Mutations in a nanobody directed at a fungal serine protease inhibitor

The target, a serine protease inhibitor from Moniliophthora roreri, has the sequence: MPLETGYYFIQNRKKYLGHSDEEPLLPQRVIVLPGGVEAPKWFVEKVDDNLYIIKIDDHPTAKIDDKVFAITVDRGKFDKWHIIDDERGGKNSYVITTEERYNGWVAPEEPEDQILCRPLIVGPSFPPFYPPNETFQFFRVDK

The starting nanobody has the sequence: QVQLQESGGGLVQAGGSLRLSCAASGNTSVLVNAGWYRQAPGKEREFVAAIYPPGVTNYADSVKGRFTISRDNAKNTVYLQMNSLKPEDTAVYYCASILDGYWGQGTQVTVSS

Here is the predicted structure of the unmutated complex.
């Protein structure tokens, strides 16, 4: 089901996503959080059919090289993302791709490692299958 | 709205060749991850071939070595070259945008013995 505009916790394999603590003016790495850290809220803004801006701490996200960052400066370039149903994963499971669909979000195995943005592995079953490190679960929350 | 349209189907003798095409109207990036599927009468739809970035291909065992999937990014078109056709290849062939789940209406391929 398409996401509505709103606030969410985002998980991969039951671990929450957040950002690193970088210098205030530098892009912040989007990461898988270690256990025991309070989950941050993400603001997901629908801007077209299956096309979204994804923000943390009011900072929109972007692909820089093969990695996902939160952009901390005003007028910083950011990306729009397709958020597409992962039918096999249930109604709150999705894959996230760049606007041109060439790359998508891929979670690393280790906590505090950065979310990658690279071509997705897709099993062409009917419906398609995605490796677990390419699927993300969005849980609607209050502001 | 995105529409996928297959073309190139028809009647061909066993051992012959056909080239199927699939074009997307509207959003041109939906065929970046594309596939061909087929359904014979009384059977379930089955996977035939897929293409993904950066050019990775996958084929069903039944068509390996005979069929080739390709993509022309300039034309936003996906092709299925079908060689050495057999009567068991007779089916309606469907193009799909694998990630987004759009399907074409299908094109009939009939291989006579």
């Amino acid at each position: 089901m398409p996401l509505e505009t709103g606030y969410y916790f985002i998980q991969n394999r039951k671990k929450y996503l957040g950002h690193s603590d970088e210098e205030p003016l530098l892009p912040q790495r989007v990461i898988v959080l270690p256990g025991g850290v309070e989950a941050p809220k993400w603001f997901v803004e629908k801007v077209d059919d299956n096309l979204y801006i994804i923000k943390i701490d009011d900072h929109p996200t972007a692909k820089i090289d093969d990695k996902v960052f939160a952009i901390t400066v005003d007028r910083g370039k950011f990306d729009k993302w397709h958020i597409i149903d992962d039918e096999r994963g249930g109604k709150n499971s999705y894959v996230i791709t760049t606007e041109e669909r060439y790359n998508g979000w891929v979670a690393p195995e280790e906590p505090e490692d950065q979310i990658l943005c690279r071509p997705l592995i897709v099993g062409p079953s009917f419906p398609p299958f995605y490796p677990p490190n390419e699927t993300f679960q969005f849980f609607r929350v209050d502001k | 709205q995105v529409q996928l349209q297959e073309s190139g189907g028809g009647l061909v003798q066993a051992g012959g060749s056909l080239r199927l095409s699939c074009a997307a109207s509207g959003n041109t990036s939906v065929l970046v991850n594309a596939g061909w599927y087929r359904q014979a009468p009384g059977k379930e739809r089955e996977f035939v071939a897929a293409i993904y970035p950066p050019g990775v291909t996958n084929y069903a065992d039944s068509v390996k070595g005979r069929f080739t999937i390709s993509r022309d990014n300039a034309k936003n078109t996906v092709y299925l070259q079908m060689n050495s056709l057999k009567p068991e290849d007779t089916a309606v062939y469907y193009c799909a945008s694998i990630l987004d789940g759009y399907w074409g209406q299908g094109t009939q391929v009939t291989v006579s013995s």

Residues are numbered sequentially along each chain, not by an antibody scheme. The site consists mainly of two loop segments of the target: the polar E99 to Y102, and the largely hydrophobic, proline-rich P119 to Y130. The nanobody reaches them with all three CDRs and with framework residues Y37, F47 and W103. All structures and binding outcomes here are predictions, with no experimental measurement behind them.

The first trial applies S29N+P53L to the starting nanobody, the initial working design. In CDR1, S29 packs against target E100 and hydrogen bonds to R101 and the E99 backbone, while P53 in CDR2 rests on target Y102 and P119. The predicted effect on binding is a large reduction. No reliable pose emerges. Asparagine may be too long for serine's hydrogen bonds, or the loop may need proline's rigidity, but the two mutations cannot be separated.

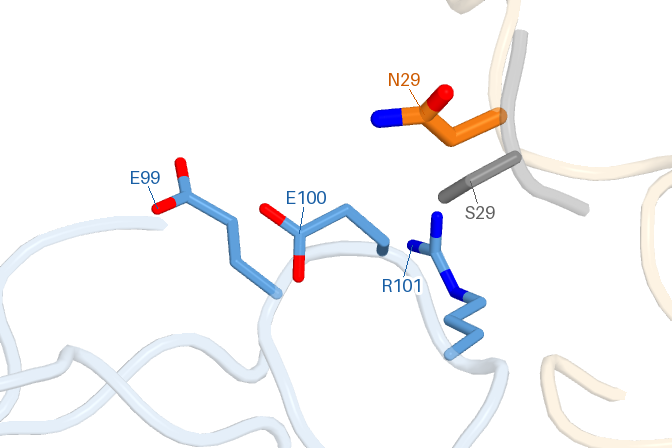
S29N beside target E99, E100 and R101, with the old side chain in gray, the new one in orange and target residues in blue. Each close-up shows one of several predicted models, with close polar atoms joined by dashes; the text goes by what most predictions agree on, which may be fewer bonds.

The second trial is N58L, at a CDR2 position that only grazes target P124. Carrying this mutation, the nanobody is predicted to bind better than the working design. L58 packs against P124, and the binder's L99 gains contact with target I84. A nonpolar side chain plausibly suits the proline ring better than an amide does. N58L is kept.

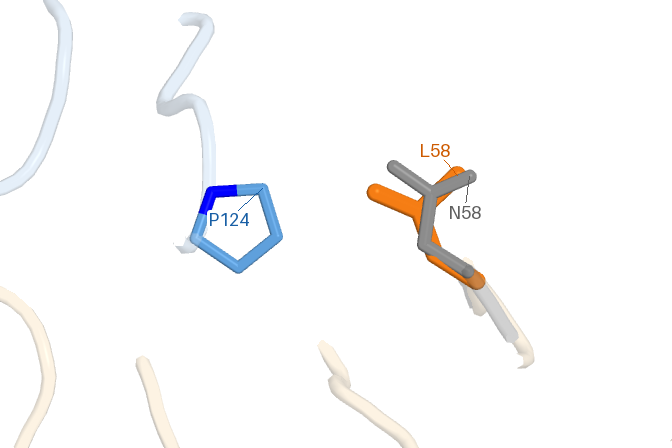
N58L with target P124.

The third trial, Y52R+L58H, replaces that leucine along with Y52, which packs on target V122 and hydrogen bonds to its backbone. In predicted binding, the pair makes the nanobody superior to the working design. R52 hydrogen bonds to the target's L120 backbone and lies along I121 and V122, whereas H58 merely brushes V122. Binder A50 and I98 now meet P124, although V32 loses target Y102 and N33 loses its bond to the R101 backbone. The flexible arginine may let the loop settle differently, but either mutation could be responsible. Both are carried forward.

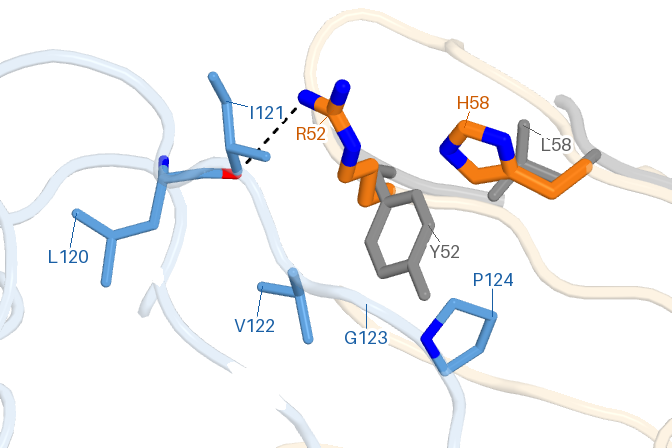
Y52R+L58H with target residues L120 to P124.

The fourth trial, R52Y, restores tyrosine in place of the arginine touching target L120, I121 and V122, and retains H58. The computed effect, judged against the working design, is a reduction in binding. Y52 recovers its contacts with V122, and binder N33 its bond to R101, but A50 and I98 leave P124. With H58 present, then, arginine is favored over tyrosine, perhaps because the rigid ring hinders close packing around P124. R52 stays.

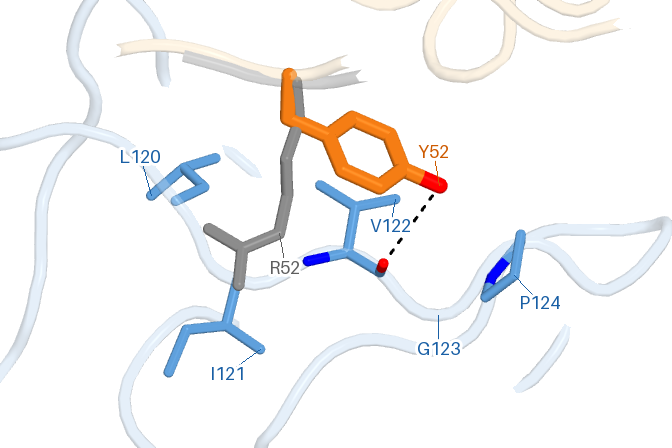
R52Y with target residues L120 to P124.

The fifth trial, A50E, alters the small CDR2 residue lying against target P124. With it, the nanobody is expected to bind far worse than the working design. The pose shifts, and E50 scarcely reaches P124. Binder F47 also loses that proline, and S29 and V32 lose contacts with target E100 and R101, despite some new contacts with V122 and R101. A larger, charged group is probably hard to bury beside the nonpolar ring.

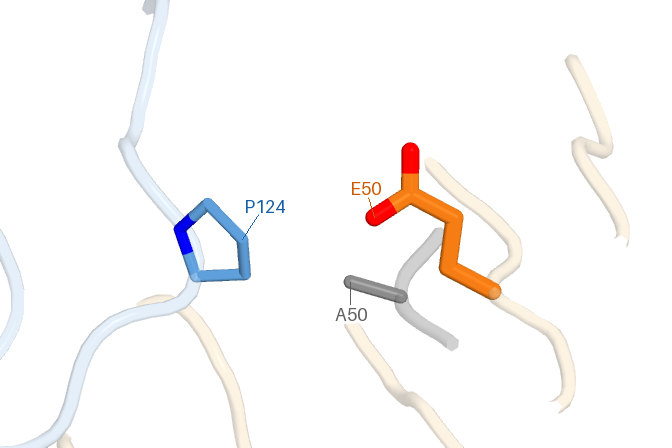
A50E with target P124.

The sixth trial is L99F, in CDR3, where the leucine sits among target I84, V122 and Y130. This mutation presumably leaves the nanobody far inferior to the working design in binding. The model finds no dependable pose. Phenylalanine is also hydrophobic, so its size or flat shape is the likely difficulty.

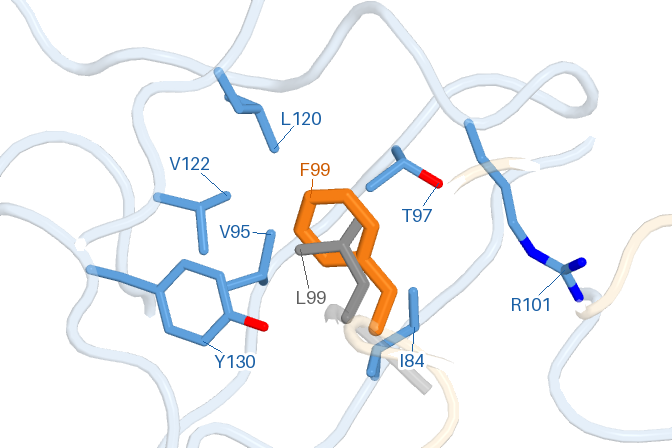
L99F among target I84, V95, T97, R101, L120, V122 and Y130.

The seventh trial combines P53L+D100Q. The proline packs on target Y102 and P119, and D100 in CDR3 forms a salt bridge with target R101. The modelled effect on binding is a steep reduction, and no pose can be assigned with confidence. Glutamine cannot supply the negative charge, and leucine frees a constrained backbone. P53L is shared with the first trial, which casts suspicion on it without isolating it.

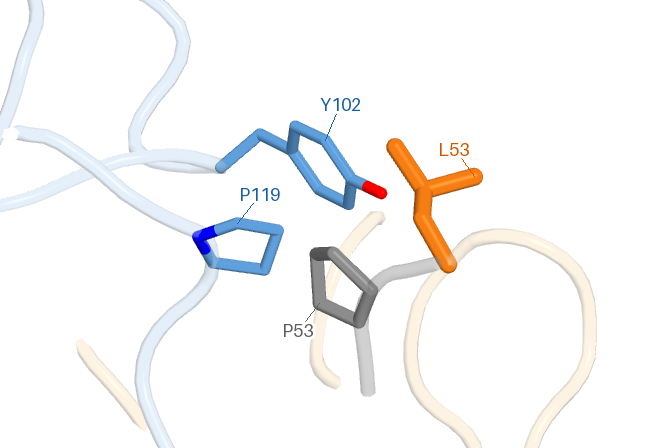
P53L with target Y102 and P119.

The eighth trial, A50M+P53F, enlarges both the alanine on target P124 and the proline on Y102 and P119. Carrying both mutations, the nanobody is predicted to bind worse than the working design. F53 keeps the proline's partners, and M50 reaches V122 as well as P124. Binder V32 and N33 regain their earlier contacts, but S29 loses some with E100 and R101, and Y37 moves its hydrogen bond from the P124 backbone to that of S125. The added bulk may displace neighboring residues, though neither mutation can be singled out.

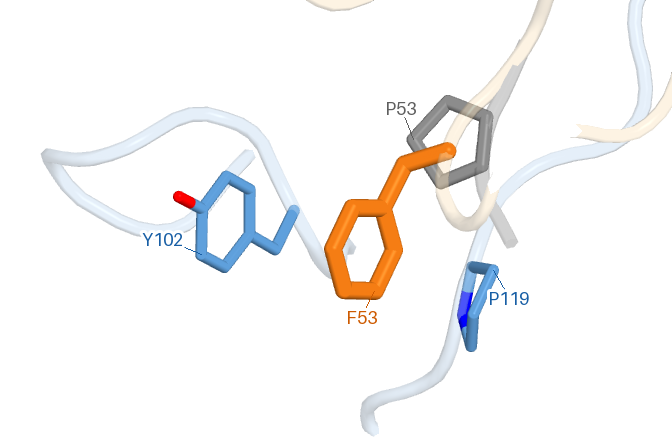
P53F with target Y102 and P119.

The ninth trial is N33Y, at a CDR1 position now only in marginal contact with target R101 and V122. In predicted binding, it makes the nanobody superior to the working design. Y33 packs on L120 and V122 and hydrogen bonds to the backbones of Y102 and L120. Binder V32 gains Y102 and I98 gains V122, while R52 and L99 relinquish V122 and S29 stops packing on R101. Tyrosine seems to tie the two target segments together, offering a ring to the hydrophobic side chains and a hydroxyl to the backbone. N33Y joins the working design.

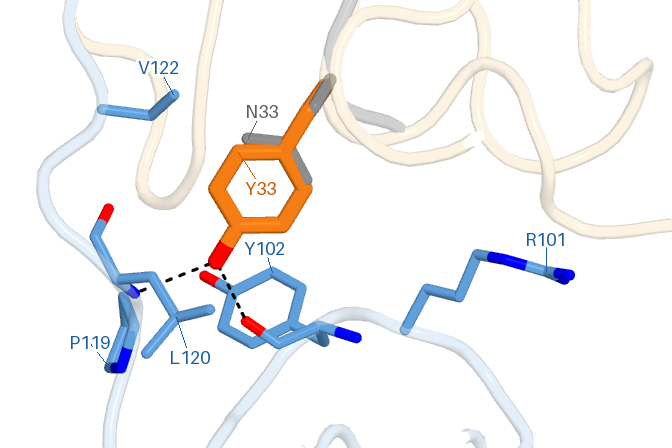
N33Y with target R101, Y102, P119, L120 and V122.

The tenth trial, L99N+D100Q, changes the leucine on target I84 and Y130 and the aspartate paired with R101. The predicted effect is a large loss of binding relative to the working design. No credible pose is obtained. A hydrophobic contact and a charge pair are removed together, and either could account for the result.

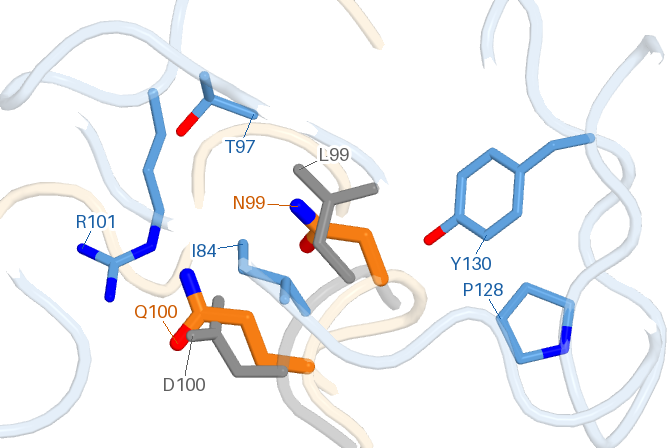
L99N+D100Q, laid onto the earlier design's pose, with target I84, T97, R101, P128 and Y130.

The eleventh trial, Y33L, replaces the tyrosine that packs on target L120 and V122 and bonds to the Y102 and L120 backbones. With leucine, the nanobody is computed to bind far worse than the working design. L33 touches only V122. Binder V32, A50 and I98 each lose a contact, while Y37 and H58 each gain one. Leucine lacks both the reach and the hydroxyl of tyrosine, which probably explains the loss.

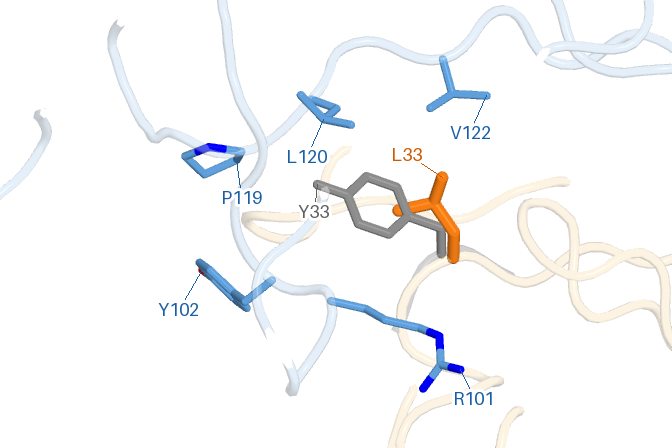
Y33L with target R101, Y102, P119, L120 and V122.

The twelfth trial, L99D, changes only the leucine resting on target I84 and Y130. It presumably renders the nanobody a far weaker binder than the working design. The complex has no trustworthy pose. Aspartate is roughly similar in shape to leucine, so the likely cost is placing a charge against hydrophobic side chains.

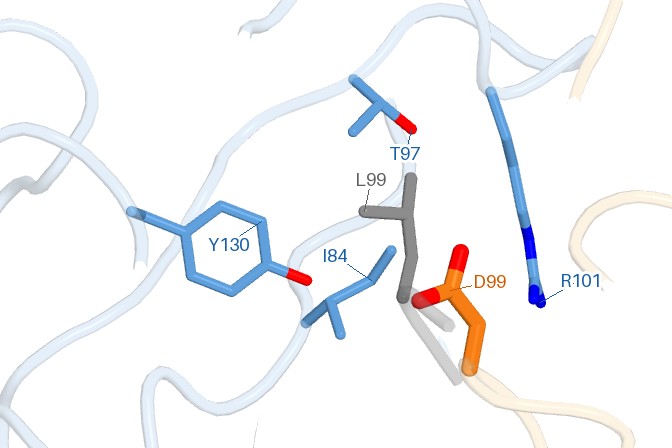
L99D with target I84, T97, R101 and Y130.

The thirteenth trial, Y33V, returns to the tyrosine spanning target Y102, L120 and V122. Its modelled effect, judged against the working design, is a reduction in binding. V33 packs on V122 alone. Binder L99 picks up target R101, but S29 loses its bond to E99, V32 loses Y102 and I98 loses V122. Again, a nonpolar contact apparently cannot replace the backbone hydrogen bonds.

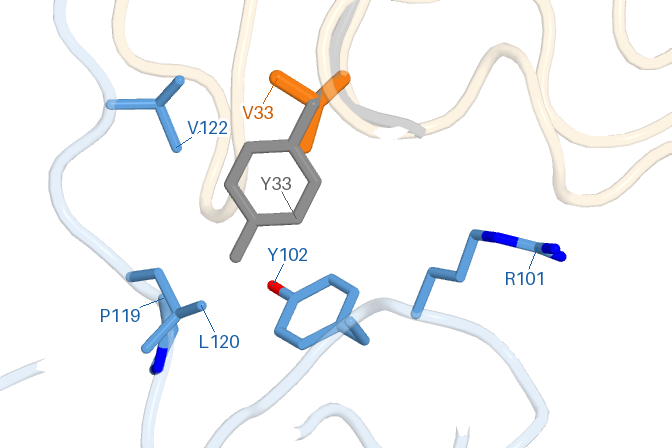
Y33V with target R101, Y102, P119, L120 and V122.

The fourteenth trial, P53L+L99V, alters the proline on target Y102 and P119 and the leucine on I84 and Y130. Carrying the pair, the nanobody is expected to bind much worse than the working design, and its placement is unresolved. Valine may be too short to reach leucine's partners, but every variant containing P53L has lacked a reliable pose, so the cause is ambiguous.

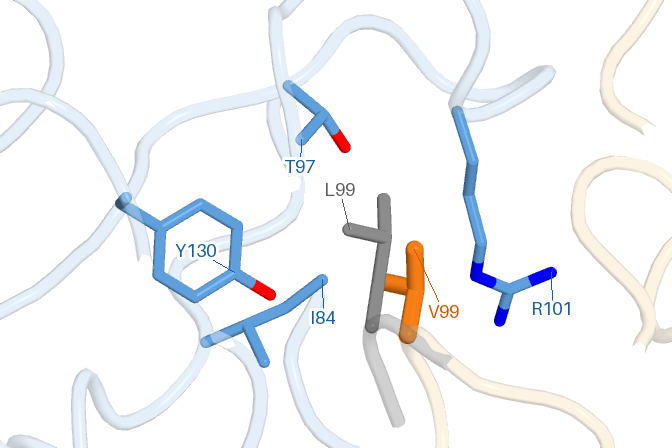
L99V with target I84, T97, R101 and Y130.

The fifteenth trial, Y33I, puts isoleucine in place of the tyrosine contacting target Y102, L120 and V122. In predicted binding, this makes the nanobody far inferior to the working design. I33 retains only V122, and binder V32 and I98 lose Y102 and V122 respectively, although L99 gains R101. All three aliphatic replacements forfeit the hydrogen bonds, a probable common cause. The contacts do not explain why valine costs less.

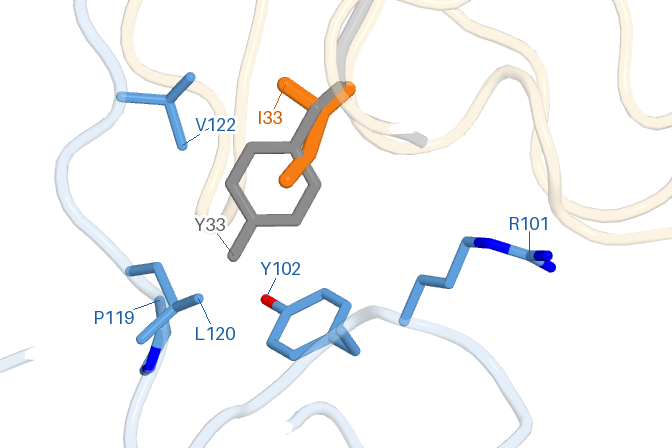
Y33I with target R101, Y102, P119, L120 and V122.

The sixteenth trial is R52L, at a position that now packs only on target I121. The predicted effect on binding is about neutral. L52 packs on V122 instead. Binder S29 gains target R101 and H58 gains P124, while I98 loses V122 and P124, and these changes may offset one another. With Y33 present, a positive charge here appears unnecessary. The working design keeps R52.

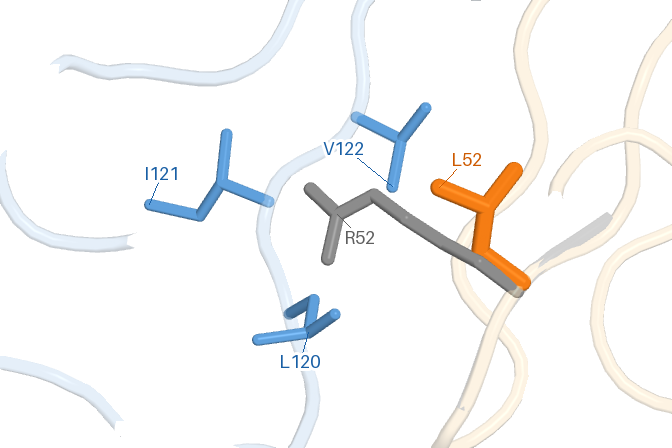
R52L with target L120, I121 and V122.

The best design overall is that of the ninth trial, which differs from the start by N33Y+Y52R+N58H. It has a confidently modelled interface and is predicted to bind far better than the starting nanobody. Its sequence is: QVQLQESGGGLVQAGGSLRLSCAASGNTSVLVYAGWYRQAPGKEREFVAAIRPPGVTHYADSVKGRFTISRDNAKNTVYLQMNSLKPEDTAVYYCASILDGYWGQGTQVTVSS

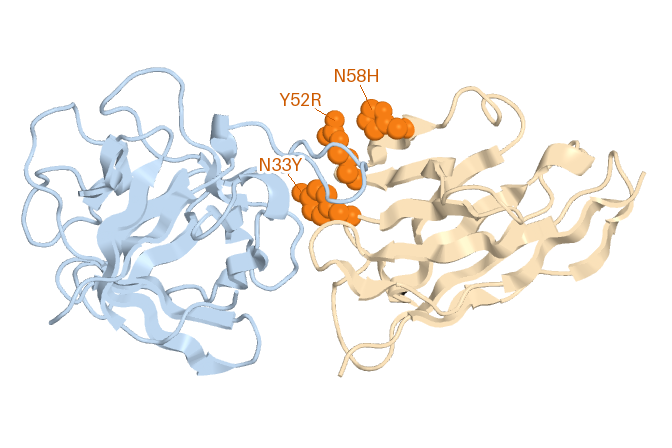
The whole final complex, with the target in pale blue, the binder in pale orange and the side chains that differ from the start as orange spheres.

Against this target, the predictions favor a binder that combines hydrophobic packing with hydrogen bonds to exposed loop backbone. Binder position 33 is best served by tyrosine, which links target Y102, L120 and V122, and position 99 by leucine against I84 and Y130. Position 50 favors a small nonpolar residue beside target P124, which binder Y37, F47 and I98 also engage. Position 52 accepts arginine or leucine, with tyrosine less favored, and H58 is retained without evidence of a benefit of its own. S29, P53 and D100, which meet the target's E99 to Y102 segment, are prudently kept, although each was changed only in combination. The predictions argue against aliphatic residues at 33, a negative charge at 50 or 99, and phenylalanine at 99.